# Antibody variants against an Actinomycetota monooxygenase

Target monooxygenase: MTATREVGVDLQESGEDVRRMVTAIEKDNPGMRVTHLPGLIKVNSPGKLVIKRETIEDELGREWETHEFQLSIVSYYGNISDYDDDEIVISWDH

Starting antibody Fv, numbered sequentially along each chain: VH: QVQLVQSGAEVKKPGSSVKVSCKASGYTFTIFNISWVRQAPGQGLEYLGIIIPVYDVANYNEKFKGRVTITADKSTSTAYMELSSLRSEDTAVYYCARFANGRGASEVGGAVWGQGTMVTVSS VL: DVVMTQSPLSLPVTLGQPASISCRSSQSLVREYGNPKLYWFQQRPGQSPRRLIYEVSNRDSGVPDRFSGSGSGTDFTLKISRVEAEDVGVYYCMQKLGLQQTFGQGTKLEIK

Modelled complex:
């Protein structure tokens, strides 16, 4: 079994909304790991991380746009391989 | 009102480069991507690449990789497309476009195209 | 690379009659979630293109309800229920997989 290079994001711990966003992201990314640090939530996923607008809206109970994700990010690891109104994908693909 | 206004027509010699600008207004520039599409006379639409301004990331049609460079200047809300090593078959109208699905941001949603920039490559 | 093939390439239609344009992709556009990222554009003579349909079947604002999109997998259709004179132009399908975009060759709609 070849080890898959991880991708991820570090999110600013800013309250309930970011924690609900993490719950939504976990639903969409099997095998994802979450590490809670002071002021920071680290999210790591093997190979690919998908952030889906609809799943986040379901968890937040309100409208949310993919461009709002940038406000929560401290850093990301990988390449932006998709980005539109519906989703953001981070992977090592170009 | 959302607008994309492109730089004017250009006449170029083979082997040179062209840089087309696309100034956005009527929305916050970093919210949406800008795609570049060209159309040779009498021909269909051809994708060149895209810029994601919020992350300063570009992605290119493999056919043009190595000759095309797409950038954005957030301070002037302007995207640029530069095509190098021009050939006669690069003669086309070059468009920038911003595609949004209109969900959640309905006032600024939809697809907006620039007016097009004619680039003519001739000896 | 994904290839998008439209048919017919030329479509003469009588005013008031329906029109149907087919678009086939070389790869499935099925997503785990949501509609395929399949789009339809109209280009009137001498104008920039204009999007009609996003994600298979959603009309953009200001697009008349006589335009509709449908399909799944590799096969997609744009229908015009009653063709009007202003509908003359070239129609393109386009797909998006990740950041890559591919247009079909276009279908020229004319009034006969």
């Amino acid at each position: 079994m070849t080890a898959t290079r991880e991708v991820g994001v570090d999110l600013q711990e800013s309250g309930e909304d970011v924690r609900r966003m993490v719950t939504a992201i976990e639903k969409d990314n099997p095998g994802m790991r979450v590490t809670h640090l002071p002021g920071l939530i680290k999210v790591n996923s093997p190979g690919k991380l998908v952030i889906k607008r609809e799943t986040i809206e379901d968890e937040l109970g309100r409208e949310w746009e993919t461009h709002e994700f940038q406000l929560s990010i401290v850093s990301y690891y990988g390449n932006i391989s998709d980005y539109d109104d519906d989703e953001i994908v981070i992977s090592w693909d170009h | 009102q959302v607008q994309l206004v492109q730089s004017g027509a250009e006449v170029k010699k083979p082997g040179s480069s062209v840089k087309v600008s696309c100034k956005a207004s009527g929305y916050t520039f970093t919210i949406f991507n800008i795609s570049w599409v060209r159309q040779a006379p009498g021909q269909g639409l051809e994708y060149l690449g895209i810029i994601i301004p919020v992350y300063d990331v570009a992605n290119y049609n493999e056919k043009f990789k190595g000759r095309v460079t797409i950038t954005a200047d957030k301070s002037t809300s302007t995207a640029y497309m530069e095509l190098s090593s021009l050939r006669s078959e690069d003669t086309a109208v070059y468009y920038c476009a911003r595609f949004a699905n209109g969900r959640g941001a309905s006032e600024v949603g939809g697809a907006v195209w620039g007016q097009g920039t004619m680039v003519t490559v001739s000896s | 690379d994904v290839v998008m093939t439209q048919s017919p390439l030329s479509l003469p239609v009588t005013l008031g009659q329906p029109a149907s344009i087919s678009c086939r992709s070389s790869q499935s556009l099925v997503r785990e979630y949501g509609n395929p990222k399949l789009y339809w554009f109209q280009q009137r003579p001498g104008q920039s293109p204009r999007r009609l349909i996003y994600e298979v079947s959603n009309r953009d604002s200001g697009v008349p309800d006589r335009f509709s999109g449908s399909g799944s997998g590799t096969d997609f259709t744009l229908k015009i229920s009653r063709v009007e004179a202003e509908d003359v132009g070239v129609y393109y399908c386009m797909q998006k997989l990740g950041l890559q975009q591919t247009f079909g060759q276009g279908t020229k709609l004319e009034i006969k």

All structures and binding changes here are computed predictions, not laboratory measurements.

## Light Y33→R

Light Y33 rests against target K52. How does arginine fare in its place?

Prediction: The mutant ranks about the same, so the starting design remains the parent. The arginine forms a salt bridge with target E54, but the antibody shifts and loses heavy-chain contacts with target I80 and Y83. Gains and losses may cancel.

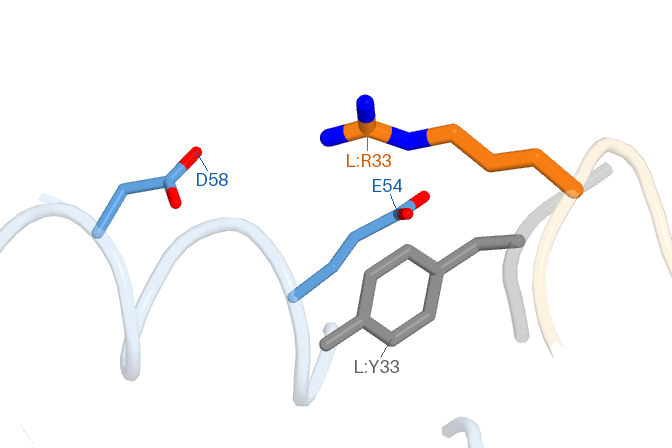
Light Y33→R in overlaid poses, with the old side chain gray, the new one orange, and target E54 and D58 blue. These views use one predicted model apiece and draw its polar contacts as dashes; the discussion ignores those that don't recur across predictions.

## Heavy R103→E and G104→K

Heavy R103 lies against the like-charged target R53, while heavy G104 has no stable contact. What follows from glutamate and lysine here?

Prediction: The rank holds level and the parent stays. The lysine pairs with target E65 and touches D85, but the glutamate finds no lasting partner. One change may offset the other.

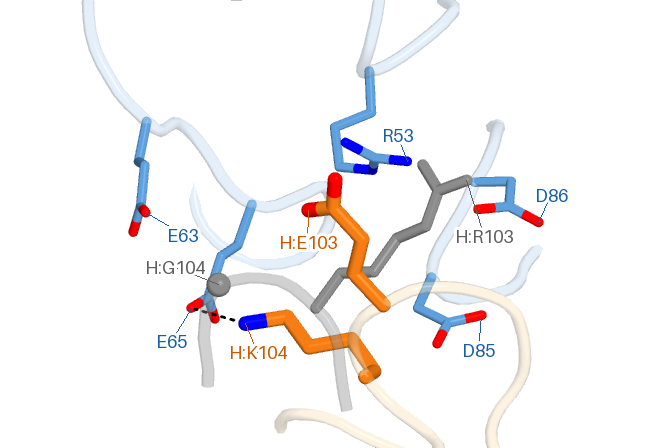
Heavy R103→E and G104→K with target R53, E63, E65, D85 and D86.

## Heavy G104→R

What if only heavy G104, which lacks a steady partner, changes to arginine?

Prediction: This mutant ranks better and becomes the parent. The arginine forms salt bridges with target E63 and E65, and neighbouring heavy R103 now engages target E63 and the W64 backbone. Added positive charge probably suits this acidic loop.

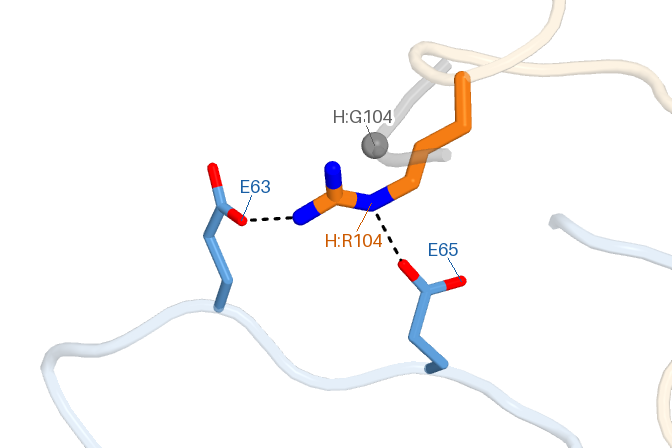
Heavy G104→R in overlaid poses, with target E63 and E65.

## Heavy N33→R

Heavy N33 hydrogen-bonds to the backbone of target Y83. How does arginine compare?

Prediction: It ranks about equally and is not kept. Arginine preserves the backbone bond and adds a salt bridge to target D82. The cost of confining a long, charged side chain may absorb that gain.

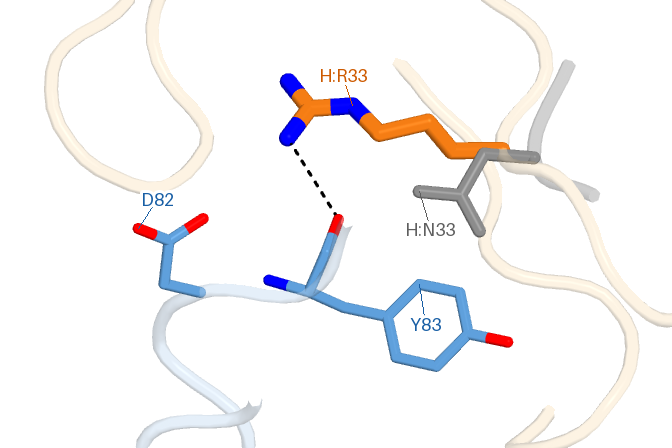
Heavy N33→R with target D82 and Y83.

## Light L99→R

Light L99 sits against target S81 and D82. What does arginine do here?

Prediction: The mutant ranks far worse, and leucine stays. Arginine still touches target S81 but leaves D82 for H94 and the D93 backbone. Its length and charge may fit poorly beside this strand.

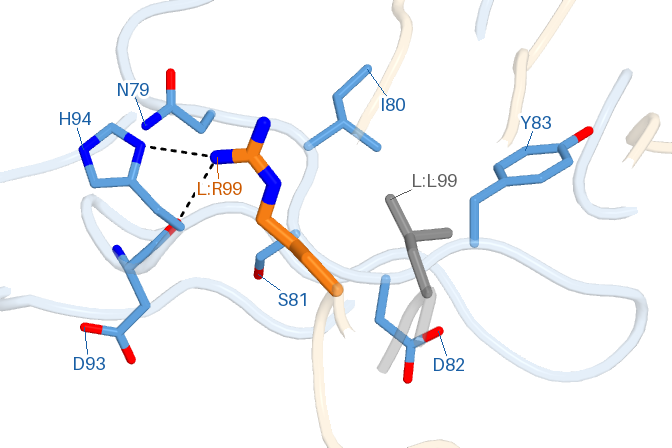
Light L99→R with target S81, D82, D93 and H94.

## Heavy I52→L and light L99→I

Heavy I52 touches target Y83, and light L99 touches target S81 and D82. What happens when each becomes its isomer?

Prediction: Together they rank far worse, so neither is kept. Heavy L52 contacts target I80 and Y83, while light I99 trades its packing for a backbone hydrogen bond to target S81. Branching may matter, but the contacts explain neither the size of the drop nor which change causes it.

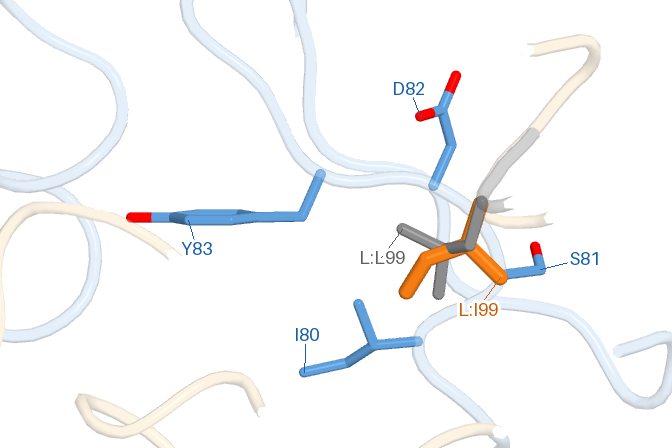
Light L99→I with target I80, S81, D82 and Y83.

## Heavy R103→N

Heavy R103, though near target R53, forms salt bridges with E57, E63 and E65 and bonds to the W64 backbone. How does neutral asparagine fare?

Prediction: It ranks worse, leaving the parent in place. The shorter side chain holds no lasting contact, suggesting that arginine's acidic partners outweigh the nearby repulsion in this parent.

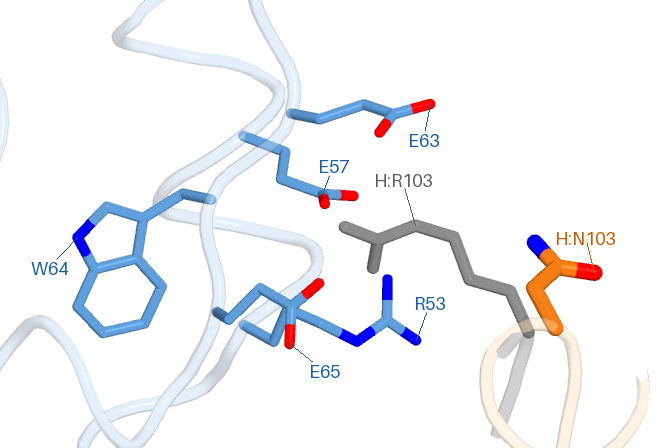
Heavy R103→N with target R53, E57, E63, W64 and E65.

## Heavy V54→I

Heavy V54 lies against target Q70 and Y83. Does isoleucine's extra carbon matter?

Prediction: Isoleucine ranks better and is carried forward. It keeps both contacts and reaches target H67, while heavy V57 settles against target I80. The larger side chain probably fills the space beside the helix more completely.

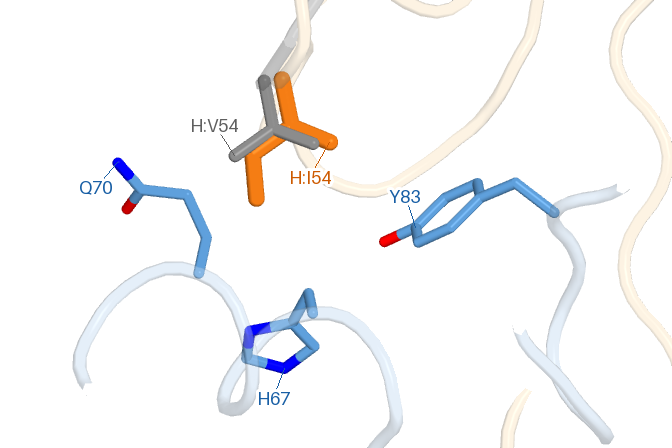
Heavy V54→I with target H67, Q70 and Y83.

## Light L99→T

Light L99 contacts target S81 and D82. What is the effect of small, polar threonine?

Prediction: The rank is essentially unchanged, and leucine remains. Threonine touches target S81 and hydrogen-bonds to D93 and the H94 backbone, while light K96 loses its bridge to target D84. Threonine also leaves target D82, so that loss alone seems unlikely to explain arginine's result here.

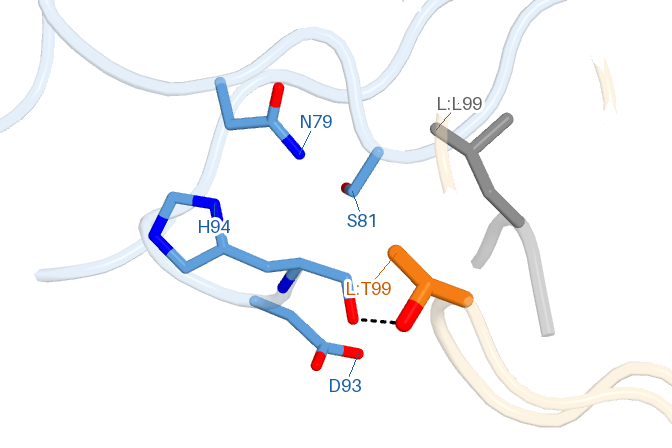
Light L99→T in overlaid poses, with target N79, S81, D93 and H94.

## Heavy N33→F and R103→N

Heavy N33 bonds to the target Y83 backbone, and heavy R103 pairs with target E57, E63 and E65. How do phenylalanine and asparagine compare?

Prediction: The pair ranks far worse and is dropped. They only graze target Y83 and D85, respectively, and the antibody shifts, pulling heavy I54 off target H67 and Y83. Heavy R103→N alone costs less in the earlier parent, so the bulky ring probably adds to the damage.

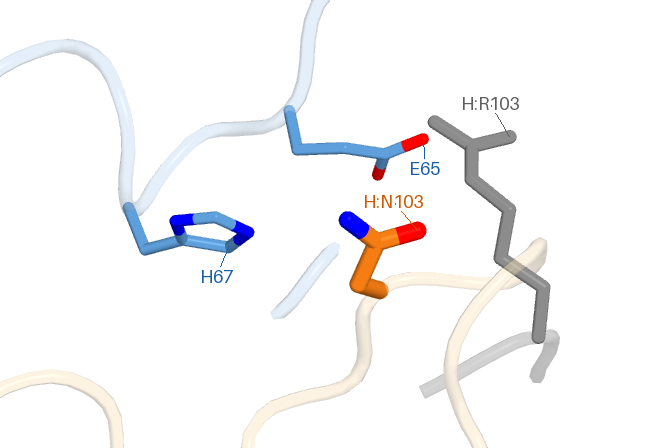
Heavy R103→N in overlaid poses, with target E65 and H67.

## Heavy I54→V and light G98→E

Heavy I54 contacts target H67, Q70 and Y83, while light G98 just brushes target S81 and D82. What do valine and glutamate bring?

Prediction: This mutant ranks far worse, and the parent stands. Valine loses target H67, and glutamate presses against target S81 and D82. Placing an acid beside an acid plausibly compounds the loss of isoleucine.

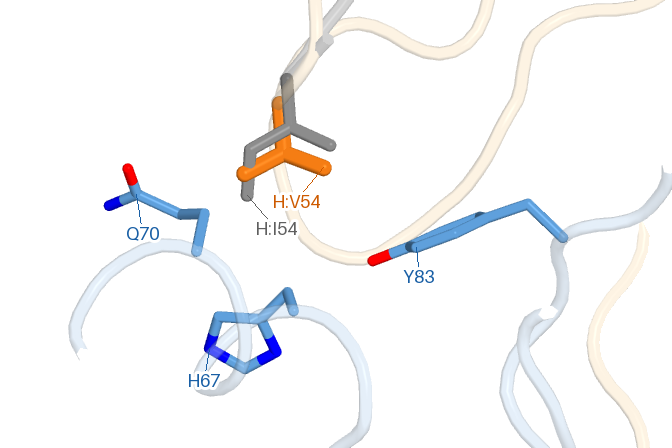
Heavy I54→V with target H67, Q70 and Y83.

## Heavy Y55→F and R104→G

Heavy Y55 nestles among target Q70, I73, Y76, I80 and Y83, and heavy R104 now rests on target E65 and D85. What if they become phenylalanine and glycine?

Prediction: The two designs rank alike, so the parent is retained. Phenylalanine keeps every ring contact except target Q70, and glycine hardly reaches target E63. New hydrogen bonds from heavy N101 to target D85 and D86 may compensate for the missing arginine.

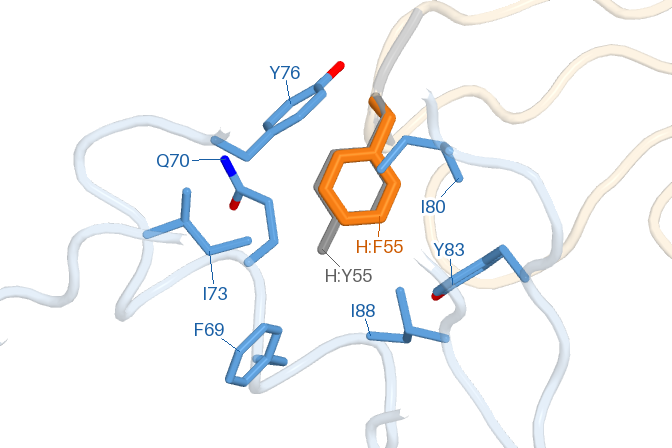
Heavy Y55→F with target Q70, I73, Y76, I80 and Y83.

## Heavy Y55→I

The heavy Y55 ring spans target Q70, I73, Y76, I80 and Y83. How does isoleucine do there?

Prediction: It ranks worse, and tyrosine stays. Isoleucine retains target Q70, I80 and Y83 but misses I73 and Y76. A broad aromatic ring seems to cover this largely hydrophobic patch better.

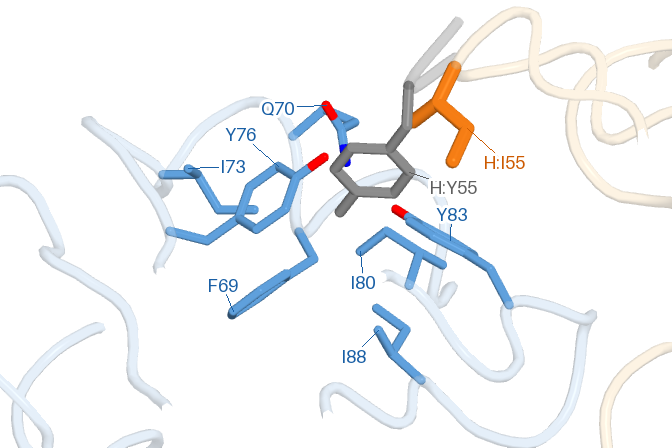
Heavy Y55→I with target Q70, I73, Y76, I80 and Y83.

## Heavy I54→V and light K96→L

Heavy I54 touches target H67, Q70 and Y83, and light K96 forms salt bridges with target D82 and D84. Where do valine and leucine leave the design?

Prediction: It ranks worse, and neither change is kept. Valine gives up target H67, and leucine has no stable partner. Since valine alone already ranks below isoleucine, the cost of the lost salt bridges is unclear.

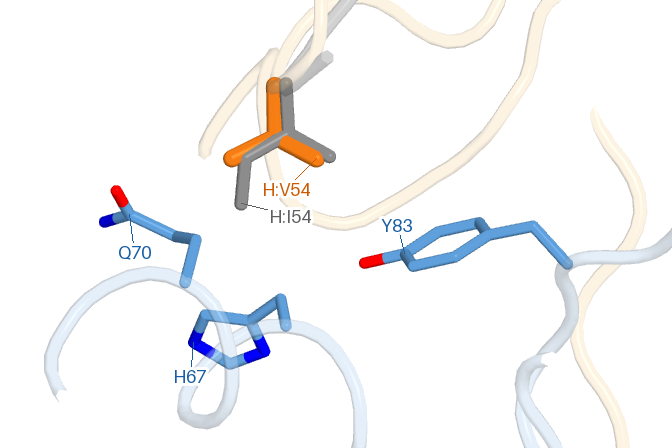
Heavy I54→V beside target H67, Q70 and Y83.

## Heavy I31→D and N33→P

Heavy I31 leans on target H67, and heavy N33 bonds to the target Y83 backbone. What happens with aspartate and proline?

Prediction: The mutant ranks better and becomes the parent. Aspartate adds a hydrogen bond to target H67, and proline rests against target Y83, which heavy I54 releases. Heavy Y55 also bonds to the target Q70 backbone. A polar partner for histidine and a stiffer loop may both help, but neither change is tested alone.

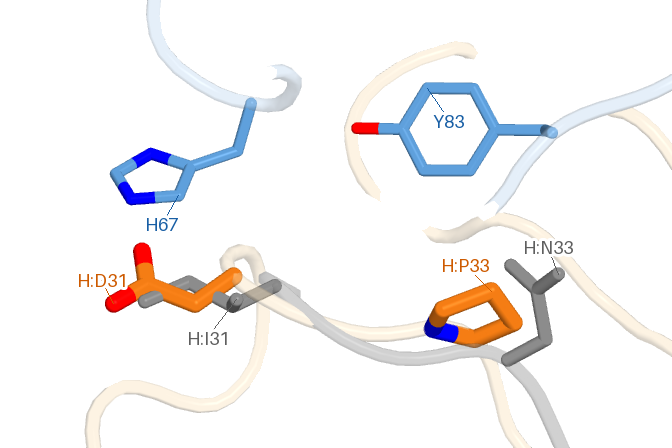
Heavy I31→D and N33→P with target H67 and Y83.

## Heavy I31→D, N33→P, V54→I and G104→R together

The best design carries these four changes and ranks far better than the start, with a confidently predicted interface.

Its sequence: VH: QVQLVQSGAEVKKPGSSVKVSCKASGYTFTDFPISWVRQAPGQGLEYLGIIIPIYDVANYNEKFKGRVTITADKSTSTAYMELSSLRSEDTAVYYCARFANGRRASEVGGAVWGQGTMVTVSS VL: DVVMTQSPLSLPVTLGQPASISCRSSQSLVREYGNPKLYWFQQRPGQSPRRLIYEVSNRDSGVPDRFSGSGSGTDFTLKISRVEAEDVGVYYCMQKLGLQQTFGQGTKLEIK

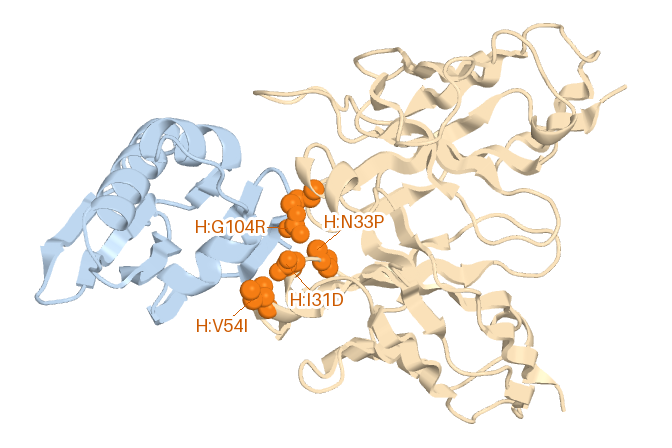
The final complex, with the target pale blue, the antibody pale orange and the changed side chains as orange spheres.

The predictions favor a nonpolar core, with an aromatic ring at heavy 55 covering target I73, Y76, I80 and Y83, and isoleucine at heavy 54 against target H67 and Q70. Beside it, they favor heavy D31 and P33 as a pair.

Around the core, they favor positive charge facing the target's acids. Heavy R103 reaches target E57, E63 and E65, and heavy R104 helps, though it appears dispensable alongside heavy F55. Light R31, K37 and K96 meet the acidic stretch from target D82 to E87, but their individual worth is unresolved. Light 99 suits leucine and tolerates threonine.

The predictions argue against arginine at light 99, asparagine at heavy 103 and isoleucine at heavy 55. Heavy F33, light E98 and the pairing of heavy L52 with light I99 also look unfavorable, though only combined changes support that caution.